Q: What does a binder meet at this site, and what does it start with?

A: The most distinctive feature is a phenylalanine displayed on a strand, with a tyrosine close by in sequence and acidic side chains around it. The target is copper resistance protein B from Pseudomonadaceae, and the binder is a nanobody. Structures and binding effects alike are computed here, not measured, so experiments might disagree. Numbers run sequentially along each chain as shown.

Target: MKRLMIPLLLMASASAAAEQMRHSMHHGYFYGLEADALEYRFGDSGEELGYWSTEAWWGTDELKALWLSEAEYSFDHDSWETLDNRLALQTPVSDFIDLRGGLRFDTPDGENRQYAFVGLNGLLPYWLEMDSNLYVNEYGDVSLDLALEYELLLTNRLHLTPELELDAALSDDEAVGVGRGLSGMEAGLRLSYDLVDRSIVPYVGVHYERAFGRTADFAADEGEDRDGWFAVTGVRLMF

Starting binder: DVQLQASGGGSVQAGGSLRLSCVASQNISTFLTVGWYRQVPGSQRERVALIGGDSTYYAGSVEGRFTISRDNAKNSIYLQMNNLKPEDSAVYYCRAFLFVFYWGQGTQVTVSS

Predicted structure:
């Protein structure tokens, strides 16, 4: 009895997924490539960093598959300080908020980590853009982040974008330099010029990052600064 | 496109001096950073000196011996190299950056012991 019900539930689930995919094909498929940042950072200690944040997506307005990539490369040490890739599925849960879930793979120069994650992405009141994620790694360590961004339209083409990001962990992961509690913050202010209908958007700006608590202690033990100011230049691309 | 022309390399005895020059085809004040890099064949390129904003930055191995400067009126970046050592022998490159990296042609510096 129980063995027969399990296959029937799996078959019913597969049939529902096939019907949903067929229905989505009638509504048309969309895809996109976006570089949210292709960025050079010059720090107050003289360090030079490359940073990228990119995404590719494919699907419908009701269901998207996502590939998100983010990295920080040190030109001084010729090394990847961070390099993560996320594969996720995303669906709207309201007119302004999407739910996403998937896997994250961290492969910097150093220790690797894998995570399962869920997140919310979208638009809050007053046009505040929000991205928040909850992660669990292969050892059961829980972490979370929150990113907030707001775009000020100075002119039709000239935009000023403040940004704030916060990171926190519920447990230490010393092998990757993460401490329990508030791990870090990043804040930025970028002045951008819209060259081609938001498809090519060069920018200049400032960026600040700071580690806290044990995360800052781990950074200091490796000879890294606990905080830093950066002059940045970069480009945003959308296809 | 931006062009950088490096010159001033040559051979010198240990303890000697050389001055490298790099002339840009556009106003160098428009770059976020300008600097000098060096490479020994078979090794990766290393930063020697950098100007960013009003500040200068030097590799530890050359601090106190080398001086980077720029002359905006001449669109030129200089590296004054004093008290040269055999380990300073390399191909020296100038670089400028705003949204992309612009590299000059290398100029050979050879320091004999």
């Amino acid at each position: 009895m129980k063995r027969l019900m399990i296959p029937l539930l799996l078959m019913a689930s597969a049939s529902a997924a096939a019907e949903q995919m067929r229905h989505s094909m009638h509504h048309g498929y969309f895809y996109g490539l976006e570089a949210d940042a292709l960025e050079y950072r010059f720090g107050d200690s003289g360090e030079e960093l490359g940073y990228w944040s990119t995404e590719a997506w494919w699907g419908t307005d009701e269901l998207k598959a996502l590939w998100l990539s983010e990295a920080e490369y040190s030109f001084d040490h010729d090394s990847w300080e961070t390099l993560d890739n996320r594969l996720a599925l995303q669906t709207p849960v309201s007119d302004f908020i999407d739910l996403r879930g998937g896997l994250r793979f961290d492969t910097p120069d150093g220790e690797n980590r894998q995570y399962a994650f869920v997140g919310l992405n979208g638009l809050l009141p007053y046009w505040l853009e929000m991205d928040s994620n909850l992660y669990v790694n292969e050892y059961g360590d829980v972490s979370l982040d929150l990113a907030l961004e707001y775009e000020l339209l100075l002119t039709n083409r000239l935009h000023l974008t403040p940004e704030l990001e916060l990171d926190a962990a519920l447990s230490d992961d010393e092998a990757v330099g993460v401490g329990r509690g508030l791990s870090g913050m990043e804040a930025g202010l970028r002045l951008s010029y819209d060259l081609v209908d938001r498809s090519i958007v060069p920018y200049v700006g400032v960026h600040y990052e700071r580690a806290f608590g044990r995360t800052a202690d781990f950074a200091a033990d490796e000879g890294e600064d606990r905080d830093g100011w950066f002059a940045v230049t970069g480009v945003r691309l959308m296809f | 496109d931006v062009q950088l022309q490096a010159s001033g390399g040559g051979s010198v005895q240990a303890g000697g001096s050389l001055r490298l020059s790099c002339v840009a085809s556009q106003n160098i004040s428009t770059f976020l950073t300008v600097g000098w890099y060096r490479q020994v064949p078979g090794s990766q390129r290393e930063r020697v000196a950098l100007i960013g904003g009003d500040s200068t930055y030097y590799a530890g191995s050359v601090e106190g011996r080398f001086t980077i400067s720029r002359d905006n009126a001449k669109n030129s970046i200089y590296l004054q190299m004093n008290n040269l050592k055999p380990e300073d022998s390399a191909v020296y490159y100038c670089r400028a950056f705003l949204f992309v990296f612009y590299w000059g042609q290398g100029t050979q510096v050879t320091v004999s012991s």

The phenylalanine is target F42. Around it lie target Y40, the acids D44, E47, E48 and D76, a second phenylalanine, F75, and a small-residue stretch, A231, V232 and T233. In the starting model, binder L50 and Y57 (CDR2) and T33 (CDR1) pack on F42. Binder F97 and F101 (CDR3) and L32 (CDR1) pack on Y40. Binder R47 (framework) and R95 (CDR3) form salt bridges with the acids. This design is the first current lead.

Q: Binder L50, in CDR2, packs on target F42 and E48, and binder F97, in CDR3, packs on target Y40. I was wondering whether you might tell me if L50T + F97H makes this a weaker binder of the target.

A: Yes, a much weaker binder, by prediction. The model finds no placement it can trust, so no new contacts can be read. Both mutations trade a greasy side chain for a more polar one, which probably costs hydrophobic contact, but the pair cannot show which one matters more. The current lead stays as it is.

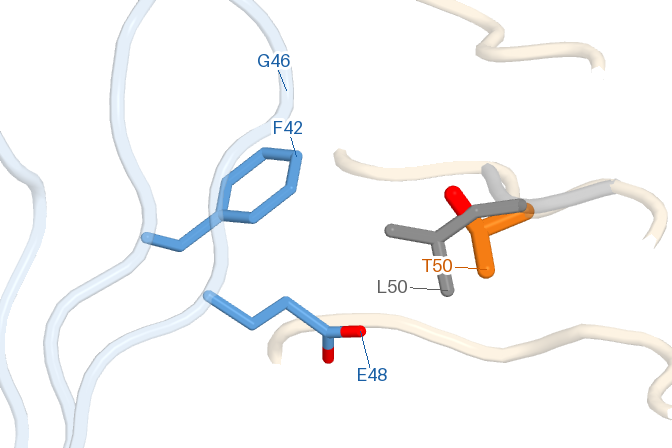
L50T, in orange over the old gray side chain and laid onto the earlier design's pose, with target F42, G46 and E48 in blue. These views use one predicted model apiece and draw its polar contacts as dashes; the discussion ignores those that don't recur across predictions.

Q: Binder T33, in CDR1, packs on target F42, while binder G52, in CDR2, only grazes it. Evaluate T33S + G52S: better binder, worse binder, or equivalent?

A: Better binder, by prediction. The pose shifts. S52 now packs on F42, and S33 has only light contact with E48. Binder Q44 gains an H-bond to the backbone of target D78, and binder R47 gains packing and a backbone-to-backbone H-bond at D76. In exchange, L32 loses Y40, and F99 loses P202 and G234. The new polar contacts may outweigh those losses, though credit cannot be split between the two mutations. Both are carried forward in the new current lead.

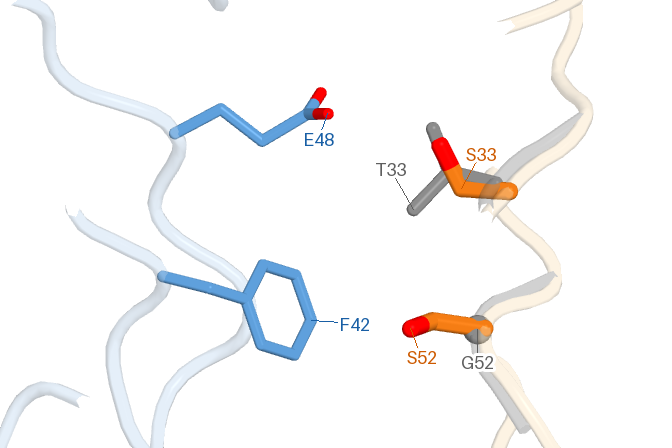
T33S and G52S, with the old binder laid onto the new pose, beside target F42 and E48.

Q: Binder G53, in CDR2, has no steady contact with the target. Is the G53L mutant predicted to strengthen or weaken binding?

A: Predicted to weaken it. L53 makes only slight contact with target F42 and A231, and the pose shifts. Binder R47 gains packing on G46 but loses its packing and backbone H-bond at D76, and Q44 loses its H-bond at D78. A likely reading is that the leucine's weak hydrophobic contact does not repay the lost polar ones. G53 stays in the current lead.

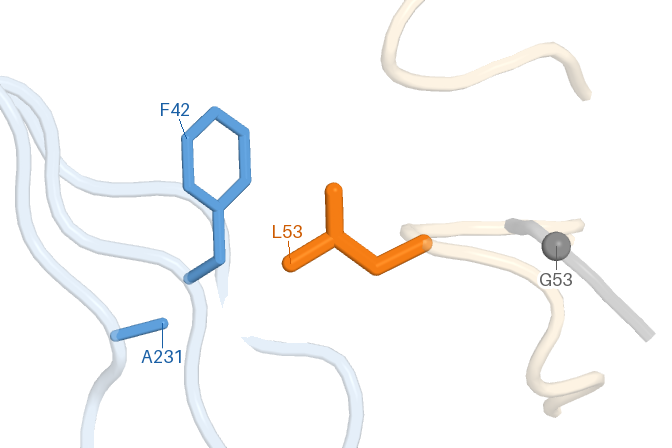
G53L, with target F42 and A231.

Q: Binder S52, now part of the current lead, packs on target F42. Is S52M harmful or helpful to the complex?

A: Neither; the prediction is roughly neutral. M52 packs on F42, just as the serine does. The longer, greasier side chain finds no additional partner, which may be why nothing changes. The lead keeps S52.

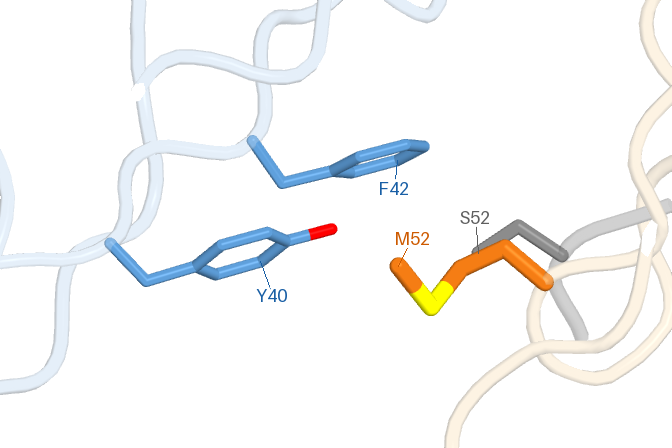
S52M, with target Y40 and F42.

Q: The same binder residue, S52, can also be given an aromatic ring in place of its small polar group that packs on target F42. Does the S52F mutant outperform the current lead at binding?

A: No, they are predicted to perform alike. F52 still packs on F42 and gains no other listed contact. With serine, methionine and phenylalanine all coming out level, this position seems tolerant of size as long as F42 stays covered. S52 remains.

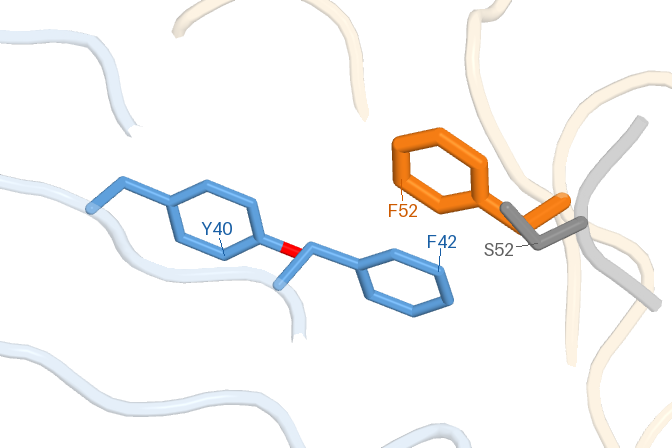
S52F, with target Y40 and F42.

Q: Binder S33, in CDR1, lightly touches target E48, and binder L50, in CDR2, packs on target F42 and E48. In what direction, if any, would S33G + L50V move binding to the target?

A: Sharply downward, by prediction. The complex no longer has a reliable modelled arrangement, so the new contacts are unknown. Glycine removes the serine side chain and valine is smaller than leucine, so lost contact is a plausible cause. The pair does not say which loss counts. Neither mutation is kept.

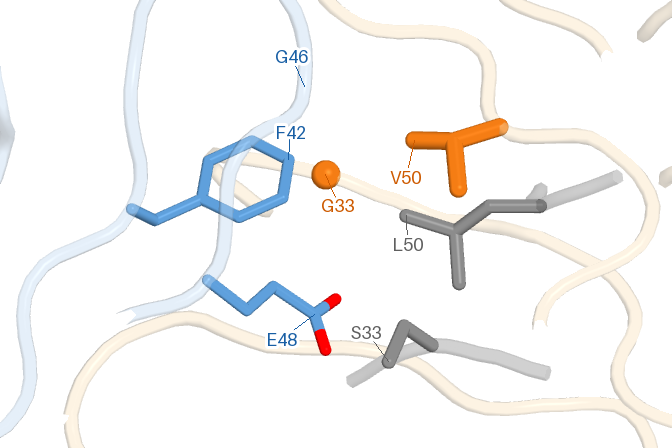
L50V and S33G, with target F42, G46 and E48.

Q: Now binder L50 changes alone, from a side chain packing on target F42 and E48 to a larger aromatic one. I was wondering whether you might tell me if L50F makes this a weaker binder.

A: Yes, a much weaker one, according to the model. No dependable pose emerges. Phenylalanine is as greasy as leucine but bulkier and flat, so the likely trouble is fit, not polarity. This time a single mutation is responsible, which shows that L50 itself is sensitive. The lead keeps its leucine.

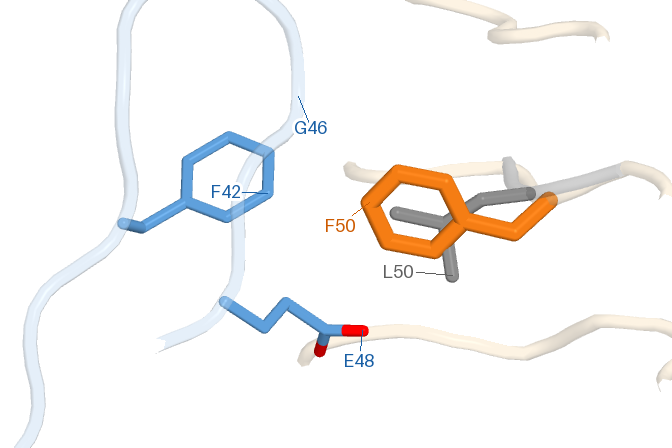
L50F, laid onto the earlier design's pose, with target F42, G46 and E48.

Q: Binder F97, in CDR3, packs on target Y40. Evaluate F97R: better binder, worse binder, or equivalent?

A: Far worse binder, by prediction. The model cannot settle the complex, so there are no contacts to compare. Arginine puts a charge where an aromatic ring sat against another ring, and the acids nearby evidently do not make up for that in the prediction. F97 stays.

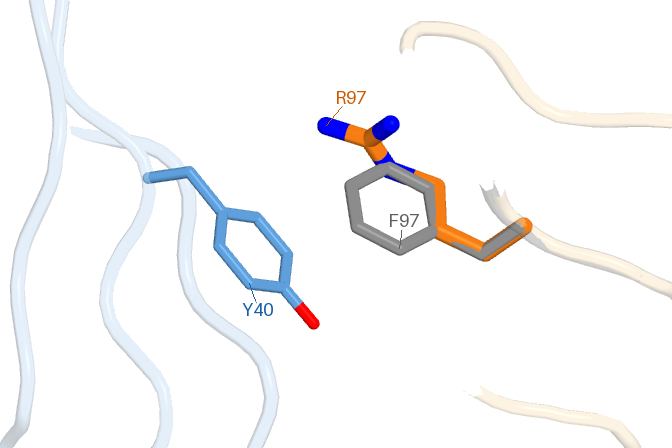
F97R, laid onto the earlier design's pose, with target Y40.

Q: Binder Y57, in CDR2, packs on target F42, S45 and G46. Is the Y57T mutant predicted to strengthen or weaken binding?

A: Predicted to weaken it severely. The modelled interface loses its definition, leaving T57's contacts unreadable. Threonine keeps a hydroxyl but lacks the ring, so the likely loss is the broad aromatic surface that covers three target residues. Y57 stays in the current lead.

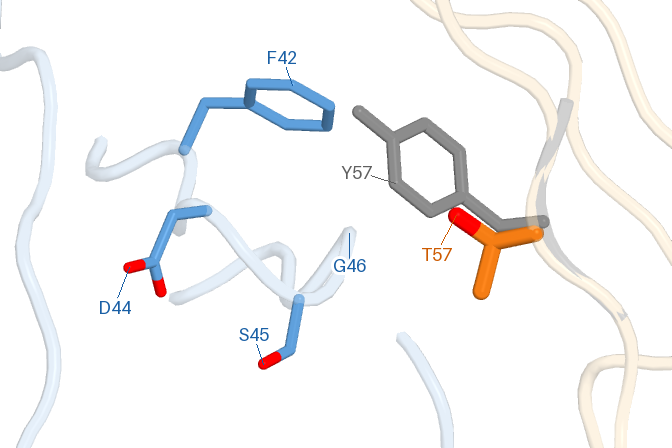
Y57T, laid onto the earlier design's pose, with target F42, D44, S45 and G46.

Q: Binder R95, in CDR3, forms a salt bridge with target E48. Is R95A harmful or helpful to the complex?

A: Harmful, by prediction, though the drop is smaller than in several mutants above. The pose is again too uncertain to list new contacts. Alanine has no charge and cannot form the salt bridge, which probably leaves E48 less well satisfied. The lead keeps R95.

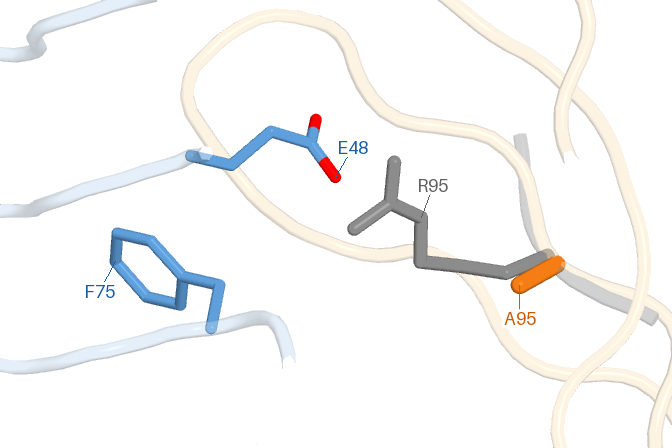
R95A, laid onto the earlier design's pose, with target E48 and F75.

Q: Binder S52, in CDR2, packs on target F42, and binder F101, in CDR3, packs on target Y40 and F75. Does the S52Y + F101Y mutant outperform the current lead?

A: No, it is predicted to underperform badly. No trustworthy placement survives. Each mutation introduces a tyrosine hydroxyl, which may be unwelcome in a greasy contact. S52F is tolerated on its own, so bulk at position 52 is not an obvious culprit, but the pair leaves the blame unassigned. Both residues stay as they are.

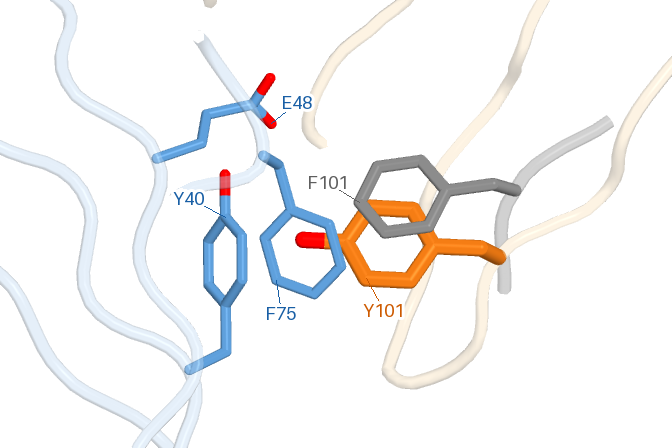
F101Y, with target Y40, E48 and F75.

Q: Binder R95, the salt-bridge partner of target E48, can also become a polar but uncharged residue. In what direction, if any, would R95N move binding?

A: Far downward, by prediction. The complex has no confident geometry, so N95's contacts are unknown. Like alanine, asparagine lacks the positive charge, and its polarity does not appear to substitute. Why it fares worse than alanine is not something the contacts explain. R95 is retained.

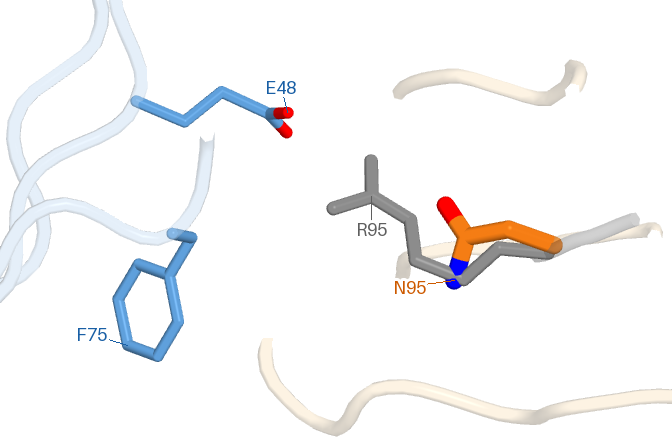
R95N, laid onto the earlier design's pose, with target E48 and F75.

Q: Binder S33, in CDR1, has light contact with target E48, and binder F101, in CDR3, packs on target Y40 and F75. I was wondering whether you might tell me if S33Y + F101Y makes this a weaker binder.

A: Yes, a far weaker one is predicted. The model again fails to fix the binder's position. A large ring replaces a small serine at 33, and a hydroxyl is added at 101; either could plausibly disturb the fit. F101Y has now been present in two failing pairs, which raises suspicion without proving its role. The lead is unchanged.

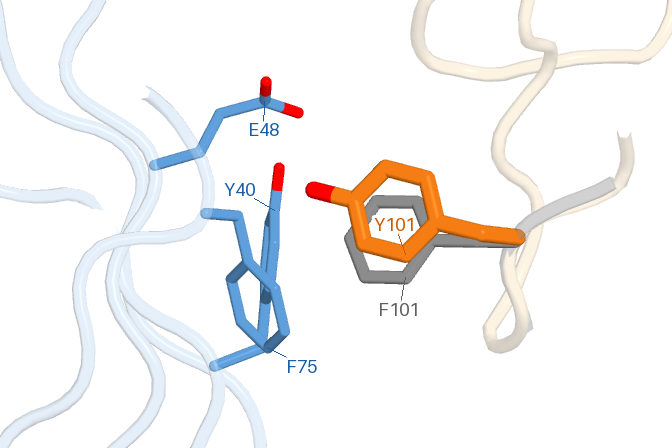
F101Y, laid onto the earlier design's pose, with target Y40, E48 and F75.

Q: Binder S55, in CDR2, has no steady contact with the target. Evaluate S55I: better binder, worse binder, or equivalent?

A: Better binder, by prediction. I55 packs on target F42, and the pose shifts. Binder L32 regains Y40, S33 gains an H-bond to E48, and R47 packs on G46. There are losses too: the H-bond from Y37 to E48, the one from Q44 to the backbone of D78, and R47's salt bridge with E48. The extra greasy contact on F42 probably helps pay for them. S55I joins the current lead.

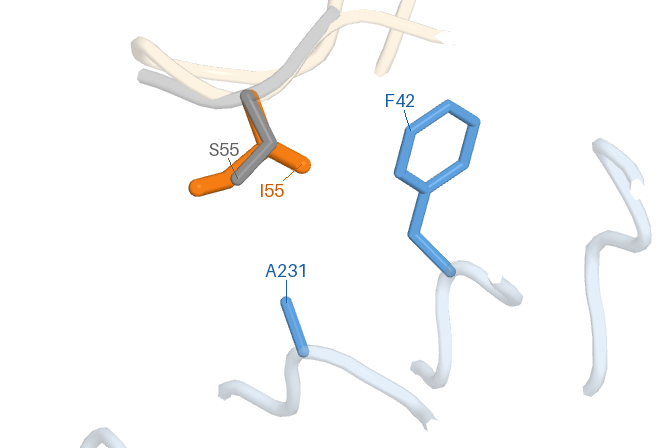
S55I, with the old binder laid onto the new pose, beside target F42 and A231.

Q: In the current lead, binder F97, in CDR3, packs on target Y40, E48 and F75. Is the F97S mutant predicted to strengthen or weaken binding?

A: Predicted to weaken it greatly. The pose becomes unreliable and S97's contacts cannot be stated. Serine is small and polar, so the aromatic surface shared with Y40 and F75 is probably what is missed. F97 stays.

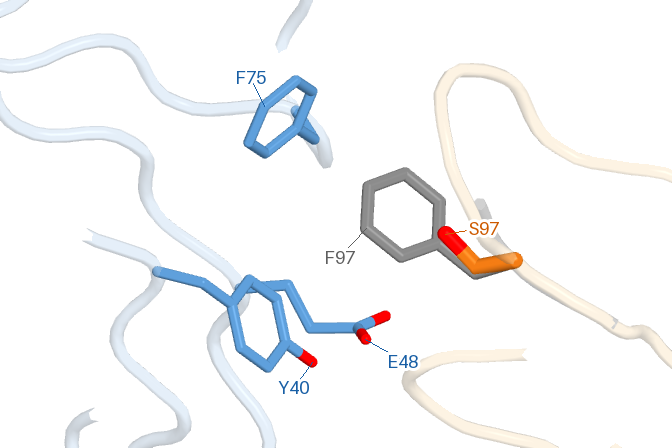
F97S, laid onto the earlier design's pose, with target Y40, E48 and F75.

Q: Binder G53, in CDR2, still has no steady target contact, but the current lead now carries I55 and sits in a shifted pose. Is G53L harmful or helpful to the complex here?

A: Very helpful, by prediction. L53 packs on target Y40, A231, V232 and T233, and binder S52 gains an H-bond to Y40. Leucine's greasy side chain suits this largely nonpolar patch. The same mutation is predicted to hurt in the earlier lead, where it makes only slight contact, so its value seems to depend on the surrounding pose. G53L is carried forward.

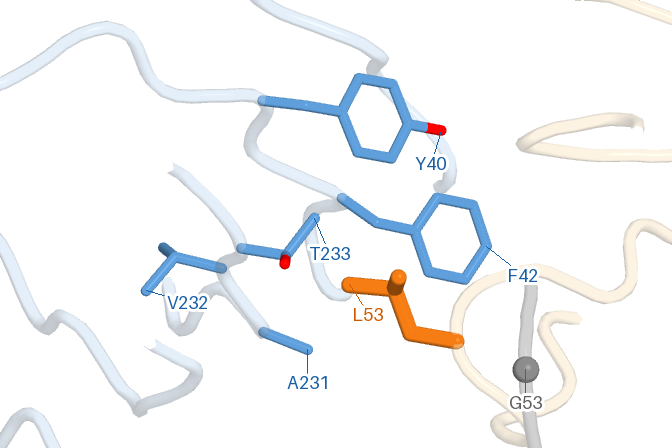
G53L, with target Y40, F42, A231, V232 and T233.

Q: Binder L53, in CDR2, packs on target Y40, A231, V232 and T233, and binder F101, in CDR3, packs on target F75. Does the L53Y + F101L mutant outperform the current lead?

A: No, it is predicted to underperform by a wide margin. Y53 packs only on T233, L101 has just a faint contact with F75, and S52 loses its H-bond to Y40. The likely cause is lost hydrophobic and aromatic contact, with the two mutations' shares unknown. L53 and F101 both stay.

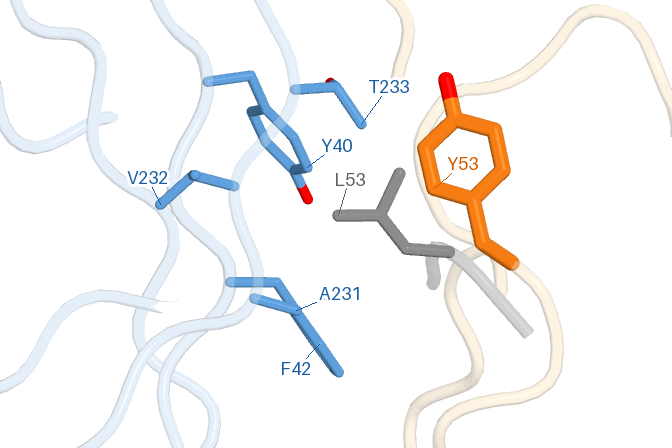
L53Y, with target Y40, F42, A231, V232 and T233.

Q: Which design is best overall?

A: The current lead after G53L, which carries T33S + G52S + S55I + G53L relative to the start and is predicted to bind far better than it.

Final binder: DVQLQASGGGSVQAGGSLRLSCVASQNISTFLSVGWYRQVPGSQRERVALISLDITYYAGSVEGRFTISRDNAKNSIYLQMNNLKPEDSAVYYCRAFLFVFYWGQGTQVTVSS

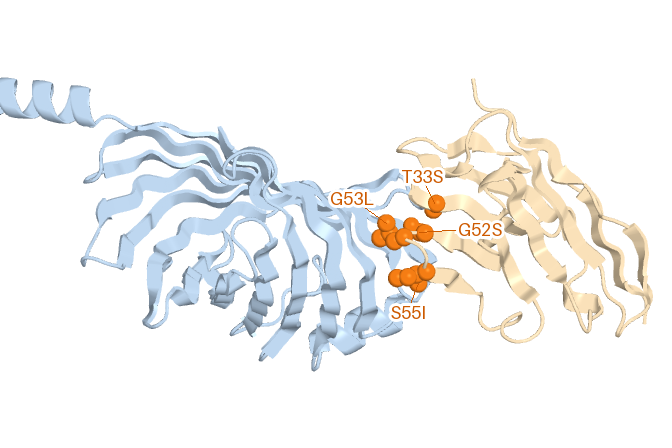
The whole final complex, target pale blue and binder pale orange, with the side chains that differ from the start as orange spheres.

Q: What does this target want from a binder?

A: The predictions favor a greasy CDR2 surface over target F42 and its neighbors. At binder position 50 they favor leucine: phenylalanine fails alone, and threonine and valine fail in pairs. Position 57 favors tyrosine over threonine. Position 55 favors isoleucine, which packs on F42. Position 53 favors leucine against Y40 and A231 to T233, but only once the pose lets it reach them; tyrosine there fails alongside F101L. Position 52 needs only to cover F42, since serine, methionine and phenylalanine come out level.

From CDR3, the predictions favor an aromatic side chain at 97, facing Y40 and F75; arginine and serine each fail alone, and histidine fails in a pair. Phenylalanine at 101 looks worth keeping, although its replacements are tried only in pairs. Position 95 favors a positive charge facing E48, as both neutral replacements lose ground. In the final model, framework R47 also forms a salt bridge with D76, and S33 in CDR1 forms an H-bond to E48, though no mutant tests either contact alone.

What to avoid, then, is shrinking or adding polarity to the greasy contacts at 50, 57 and 97, enlarging 50 to phenylalanine, and neutralizing R95. A mutation that disappoints in one pose may also deserve another look after the pose shifts, as G53L shows.